# Reshaping a minibinder against ribosomal protein bL17

Our target was large ribosomal subunit protein bL17 from Candidatus Gottesmanbacteria: MRHNVFGRKLSRDVKERKALFKNLISALVLEEKIRTTEAKARAIRSLAEKLVTRAKAGTVAARRQIASFLIHKETARKLVDVIAPRFISRPGGYTRIIKLGRRTGDNAEEVMMEWVDHGKVAEASKTQSVKDTKTKKEEKKK

Our starting point was this 91-residue minibinder: GEELQKEAIELLEELAEEQREFIDPETREDFDKFMDKLLKKIKKIDPNSENYKDEATEVVEKEFEKFMEKNPNFEDLFKIAIAAFHLFLLL

Predicted structure:
Amino acid sequence: MRHNVFGRKLSRDVKERKALFKNLISALVLEEKIRTTEAKARAIRSLAEKLVTRAKAGTVAARRQIASFLIHKETARKLVDVIAPRFISRPGGYTRIIKLGRRTGDNAEEVMMEWVDHGKVAEASKTQSVKDTKTKKEEKKK
Amino acid sequence: GEELQKEAIELLEELAEEQREFIDPETREDFDKFMDKLLKKIKKIDPNSENYKDEATEVVEKEFEKFMEKNPNFEDLFKIAIAAFHLFLLL
């Protein structure tokens, strides 16, 4: 068994998982829920929650750290300006993991990971209201 | 600093609790002993060391690699833990 090949493969695999985890956290911020394996969700849970805690501080340094960590400025802005404010009064526990069952192909346990507070009324109402209003207004004018 | 060391310890403890569920019962005692040893080594690092991140990273990587050699069935699980710890240190 080639010792150097094994060690090199391990380092490359960890790098790939770091990129995956940044993408998963970005998706959690943008879509507010993600579907992944239970192992991955649990591994990133603490990191995602620490990002929220950093975002709650609202400092320039915290914004810079978050922007440097997340792939897109839009994602960083949403975390700081939209998601983190929901949790100002909560000291932790910002996410929940919901078991979806095992996939038939590989038996991996699938989960949904989401924020515990969606800003449900404001977010859902704003999206539906804006969409419905614009559609009706445009049709009437045309 | 002392805050970073505290957060690193908390992260490792949380990762250990989350990962323990995926480990076969017969291996859990060895995993618990391994995590206790890892945490002791992390606690020995000077929290104010200019090299803290490098020292913590080296300790985590070396200890998980040793455990993975004995327990290859959990290799993917431990790569996940190492990656999560590394990303934490970037914050």

The site was helical and rich in lysine and arginine, with hydrophobic patches around target F6, L10, F21 and F69. The binder laid helix 4 along these patches, with help from helix 3, while helix 1 faced target R42, S46 and R54.

Every structure and binding effect you will meet here was computed, and none was measured. Each mutant was made from the best design up to that point, which I will call the parent sequence, and compared with it.

## Helix 4 and its surroundings

Carrying K79F and L87F, the complex was predicted to be less stable than with the parent sequence. Binder K79 had formed a salt bridge with target D13, and L87 had nestled among target K18, F21, K22, L47 and F69. The mutant had no reliable pose, so I cannot blame either change in particular.

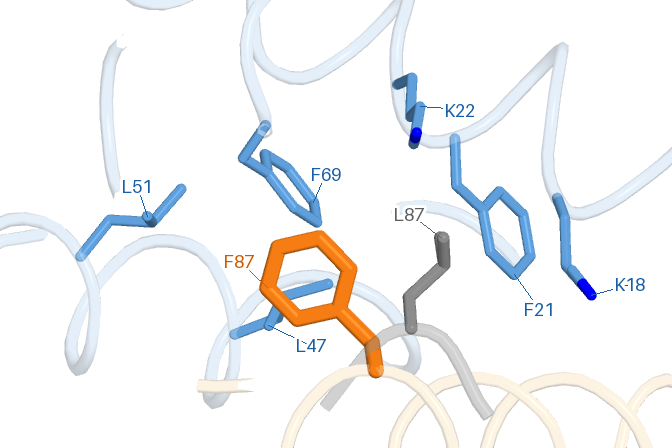
L87F is overlaid on the parent's pose near target F21, L47 and F69, with the old side chain gray, the new one orange and target residues blue. Throughout, dashed lines are the polar contacts of just the one model drawn; the text goes by what most predictions agree on, which may be fewer bonds.

E75F appeared highly detrimental to predicted binding. The glutamate had rested against target F6, where another aromatic ring might seem welcome, yet no convincing complex emerged. An aromatic neighbor was evidently not enough, and we kept the glutamate.

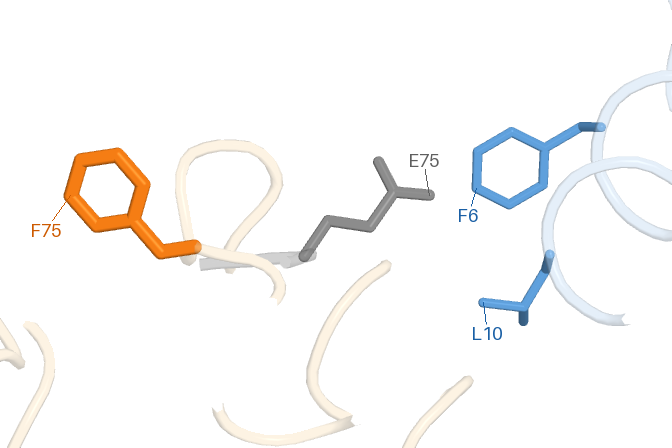
E75F is overlaid on the parent's pose beside target F6 and L10.

In terms of modelled binding, K79V with A83M made the binder far inferior to the parent sequence. Valine could not keep the salt bridge to target D13, and methionine needed room where alanine had fitted against target R17, K18 and F21. Crowding was plausible, but the mutant could not be placed with confidence.

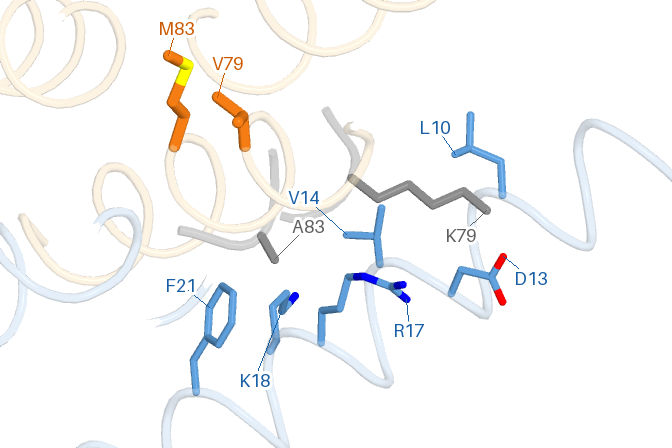
K79V and A83M are overlaid on the parent's pose near target D13, R17, K18 and F21.

All told, the mutant with E14F and I80N was predicted to bind more strongly, and it became the parent sequence. Binder N80 kept the contact with target F21, and its amide added a hydrogen bond to target R17. On helix 1, F14 gave up a hydrogen bond to target S46 and only grazed the surface, while E7 gained a salt bridge with target K50. Either change could have been responsible.

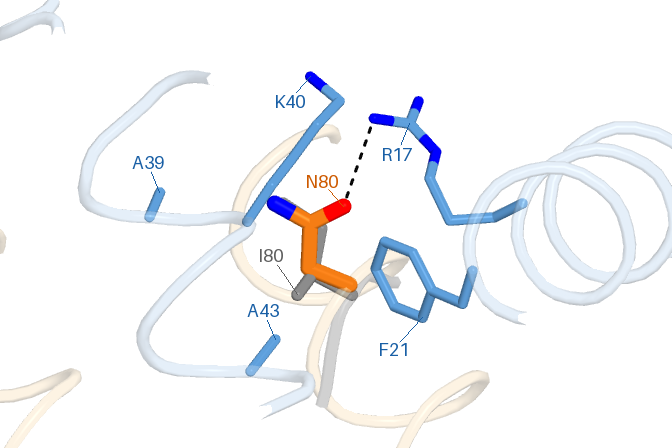
I80N is shown with target R17, F21 and A43.

Introducing H86Q was expected to leave binding about where it was. Histidine had leaned on target K18, and glutamine did the same while adding a hydrogen bond. Perhaps that bond offered little over bonding to water. We stayed with histidine.

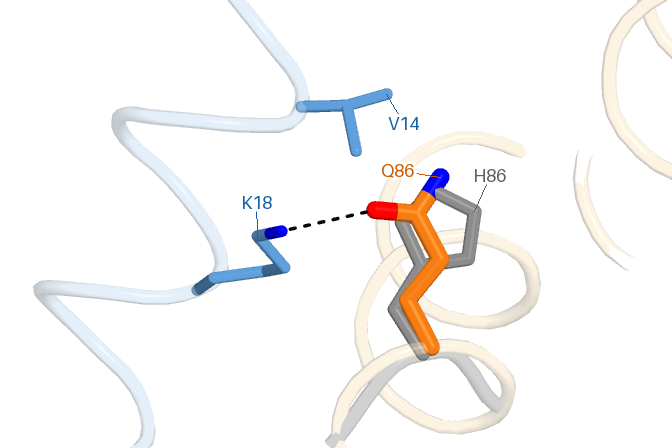
H86Q is shown beside target V14 and K18.

With the parent sequence as the baseline, L77E sharply lowered predicted affinity. The leucine had only brushed target A39, so its contacts did not explain why the mutant lacked a dependable pose. It may have supported the binder's own fold, a job that suits a charged side chain poorly.

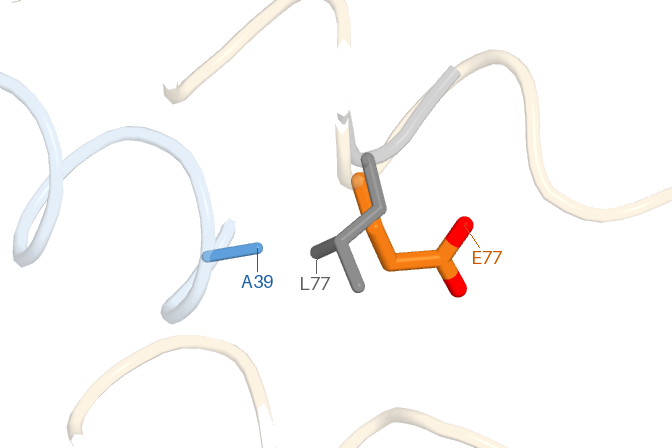
L77E is shown near target A39.

## The edges of the interface

With E69T and L91K, the modelled complex looked much less stable than the parent's. On helix 3, E69 had touched target F6. At the binder's tail, L91 had sat against target K50, L51 and F69. A lysine there would bring positive charge to a greasy patch with a basic rim, although without a trustworthy pose I cannot separate the two changes.

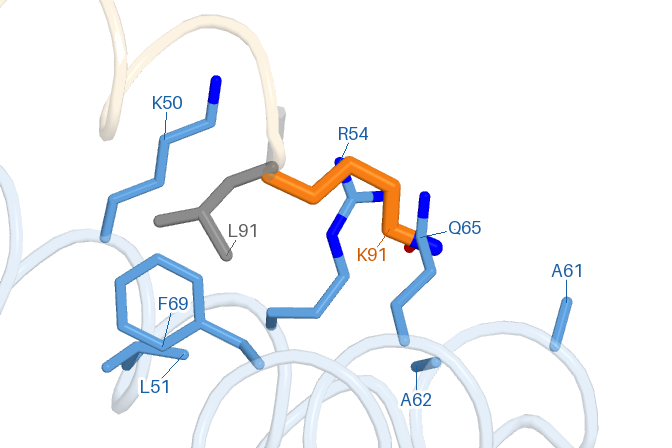
L91K is overlaid on the parent's pose near target K50, L51, R54 and F69.

E75F, now made in the newer parent sequence, again appeared very harmful to predicted binding. Here the glutamate had formed a salt bridge with target K9, despite the nearby negative charge of target D13. Phenylalanine again gave no credible complex, suggesting that this position preferred an acidic, or at least polar, side chain.

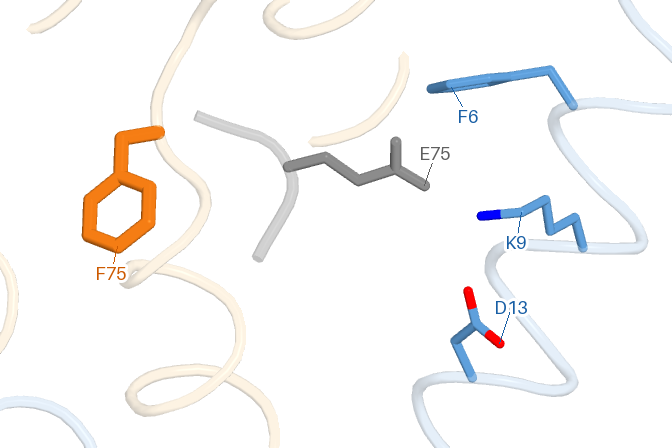
E75F is overlaid on the parent's pose beside target F6, K9 and D13.

## Helix 1 alongside helix 4

For binding the target, L11Q was predicted to make the binder far superior to the parent sequence, and it was carried forward. Leucine had hardly reached target S46, whereas glutamine formed a hydrogen bond with it. Elsewhere, binder E65 gained a hydrogen bond to the backbone of target G7, and binder I82 met target L10. Giving the serine hydroxyl a polar partner probably helped, perhaps by seating the whole binder better.

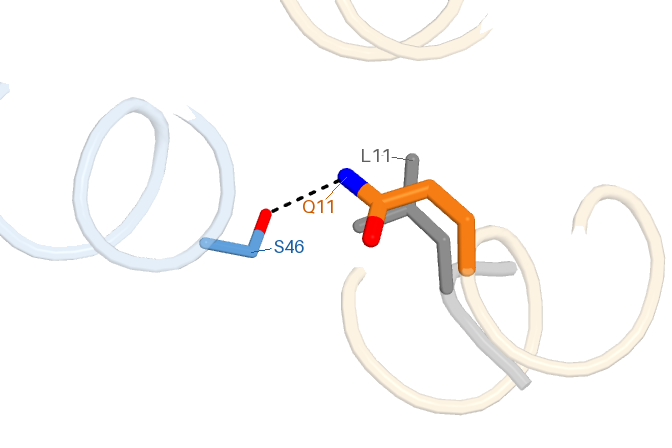
L11Q is shown next to target S46.

Taken as a whole, the mutant with E21L, F22L and K79R bound about the same in the prediction, and we set it aside. Binder L21 shed both a repulsion from target E38 and a salt bridge with target R42, which may have cancelled out. L22 kept the phenylalanine's partners, and R79 still paired with target D13, though close to the like charge of target R17.

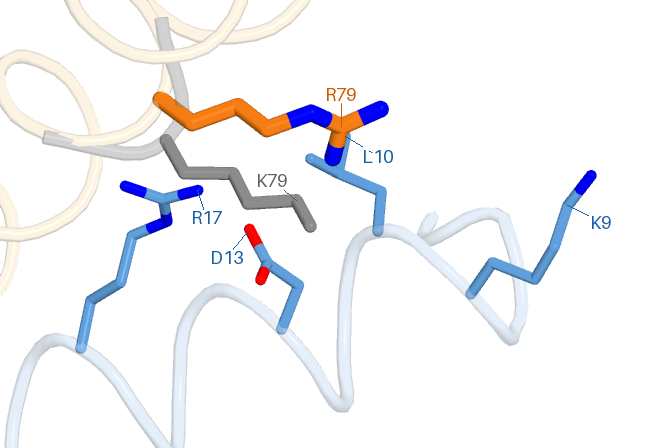
K79R is shown among target K9, L10, D13 and R17.

Introducing F22L with A83Y was expected to lower binding greatly. Binder L22 again held on to target E38, A39 and R42. The tyrosine, however, left target K18 and reached target D13 and V14, while helices 1 and 3 lost contacts. I suspect its bulk, since F22L had just been tolerated in other company.

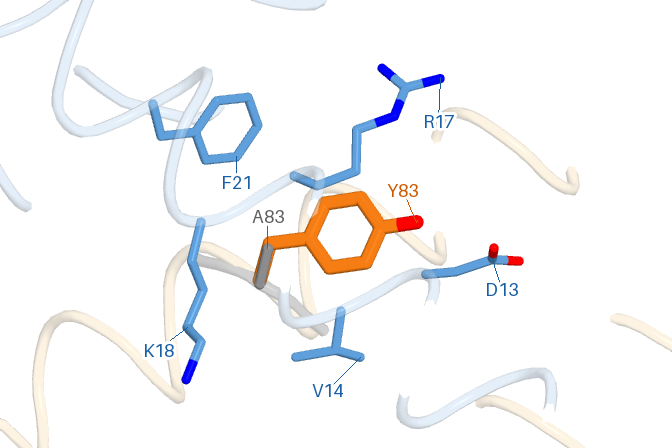
A83Y is shown among target D13, V14, R17, K18 and F21.

Relative to the parent sequence, F14L kept computed affinity near baseline. Phenylalanine by now lay against target S46, and leucine did likewise, while salt bridges came and went elsewhere. The ring seemed unnecessary, but with no clear gain we kept F14.

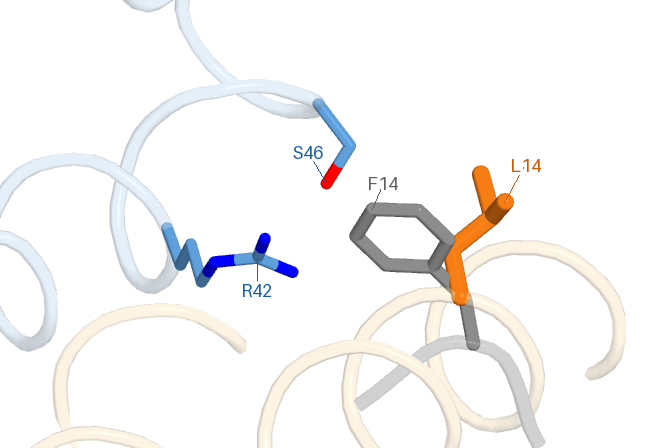
F14L is shown beside target R42 and S46.

## The tail and the flanking helices

Carrying A84G and L91F, the complex appeared less stable than the parent's in the prediction. Binder F91 touched more of the target than leucine had, including L47, Q65 and I66. But G84 nearly lost alanine's contacts with target F21 and A43, and binder F88 left target L47. Glycine also tends to loosen helices, so these costs may have outweighed the added packing.

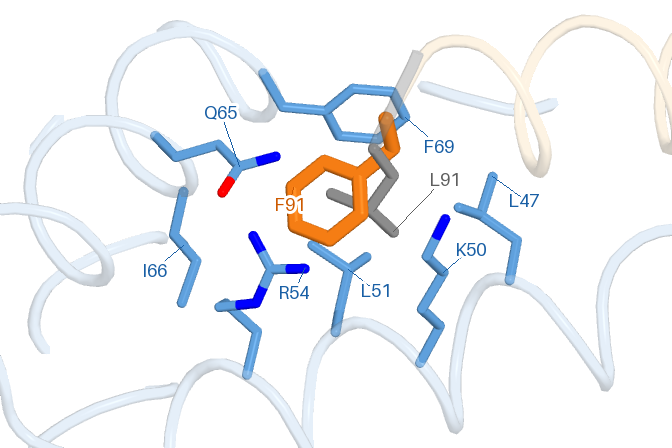
L91F is shown among target L47, L51, Q65, I66 and F69.

Together, F14M, E21I and D76S appeared severely detrimental to modelled binding. They replaced the ring beside target S46 and removed the acids that had paired with target R42 and R17. No reliable pose remained. Since positions 14 and 21 had each accepted leucine, losing D76 was my main suspect, though it was never tested alone.

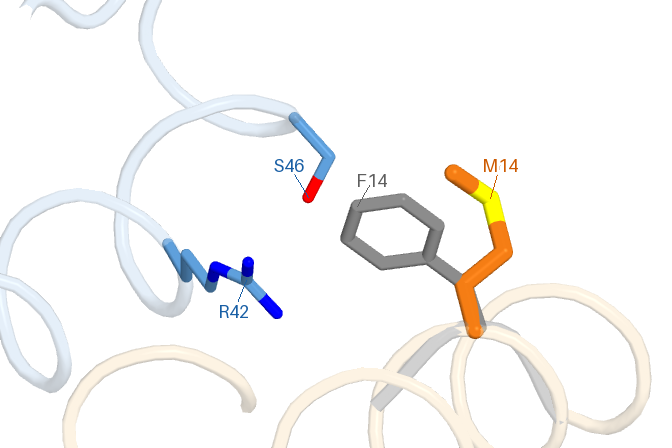
F14M is overlaid on the parent's pose near target R42 and S46.

## Helix 4 against target R17 and F21

As a partner for the target, the binder with E69S and A84K was predicted to be inferior to the parent sequence. Binder S69 lost touch with target F6. K84 reached target L47 and hydrogen-bonded to the backbone of target A43, but helix 1 lost contacts, including the bond from Q11 to target S46. The long lysine may have nudged that helix aside.

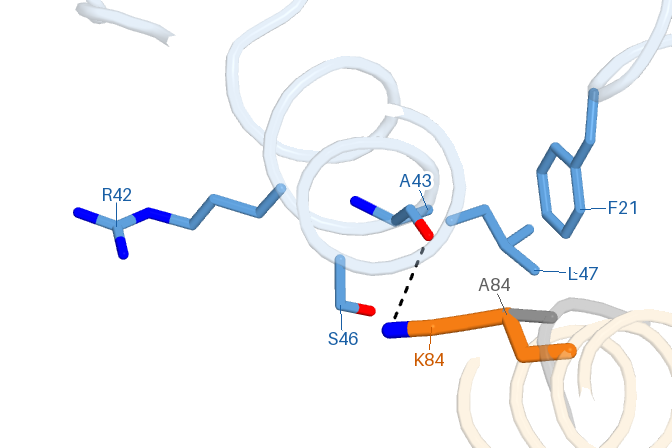
A84K is shown with target F21, A43, S46 and L47.

Overall, the mutant with M68I, D76E and N80M was computed to bind much like the parent sequence, which we retained. Binder I68 largely withdrew from target F6 and L10, while E76 preserved the salt bridge with target R17. M80 stayed on target F21 and traded its hydrogen bond for contact with target K40, so asparagine did not seem indispensable.

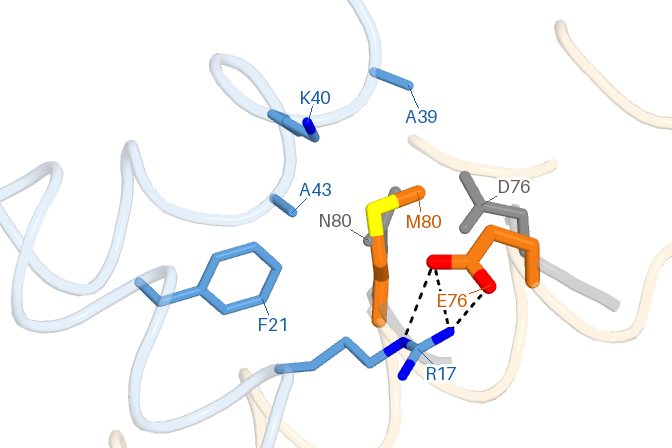
N80M and D76E are shown with target R17, F21 and K40.

Introducing A83L was predicted to weaken binding drastically. Leucine touched the same target residues as alanine, R17, K18 and F21, but binder E65 lost its hold on target F6, G7 and L10. Extra bulk here probably shifted the binder, a reading that also fitted the methionine and tyrosine mutants.

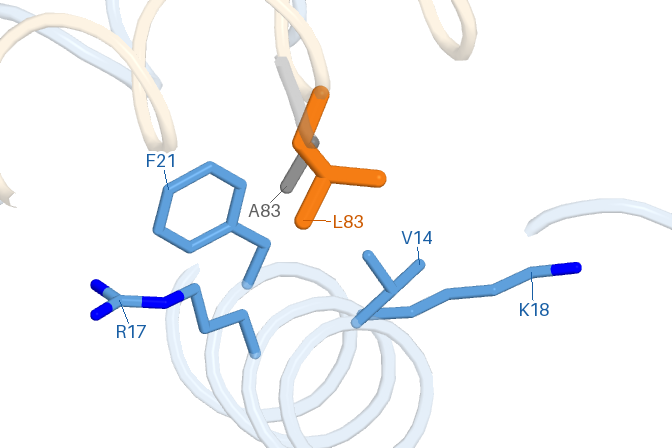
A83L is shown among target V14, R17, K18 and F21.

Against the parent sequence, E17K, K79I and H86E raised predicted affinity, and all were kept. Binder E86 formed a salt bridge with target K18. I79 gave up its bridge to target D13, but escaped repulsion from target K9 and settled against target D13, V14 and R17. Binder K17 made no lasting contact, while binder E7 gained a bridge to target R54. Better charge matching was a plausible reason, though no change was isolated.

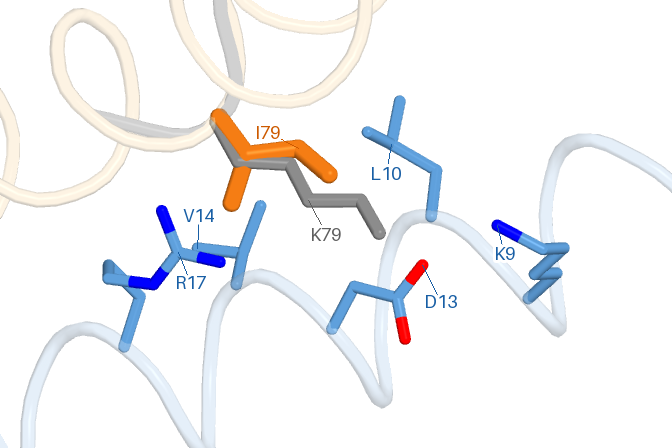
K79I is shown among target K9, D13, V14 and R17.

## The whole interface

That mutant was the best overall, predicted to bind far better than the starting design. It carried L11Q, E14F, E17K, K79I, I80N and H86E.

Here is its sequence: GEELQKEAIEQLEFLAKEQREFIDPETREDFDKFMDKLLKKIKKIDPNSENYKDEATEVVEKEFEKFMEKNPNFEDLFINAIAAFELFLLL

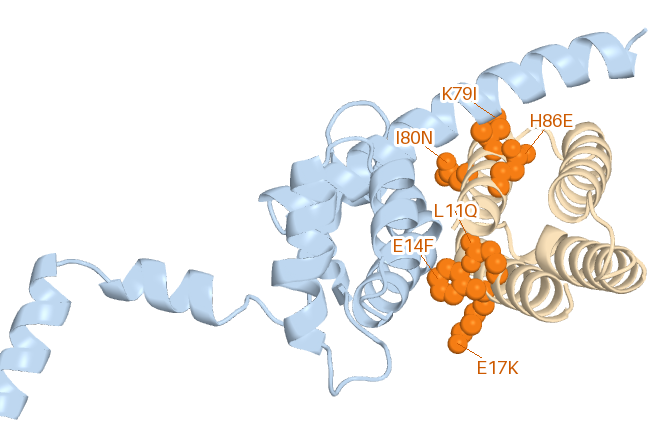
The whole complex is shown with the target pale blue, the binder pale orange and side chains that differ from the start as orange spheres.

So what did this target want from a binder? The predictions favored a hydrophobic strip along helix 4 and the tail, with small alanines at 83 and 84 against target F21 and leucines at 87 and 91 near target L47 and F69. Around it, they favored acids facing basic residues: binder E75, D76 and E86 met target K9, R17 and K18, respectively, while binder E7 met target K50 and R54. The clearest single gain came from a polar glutamine at 11, opposite target S46. Binder positions 14, 22, 79 and 80 were more forgiving.

The predictions argued most directly against bulk at 83, phenylalanine at 75 and glutamate at 77. Less certainly, because those changes came in groups, they discouraged removing the acid at 76 or replacing A84, L87 or L91. And they repeatedly disfavored larger side chains that gained local contacts while the rest of the binder lost its own.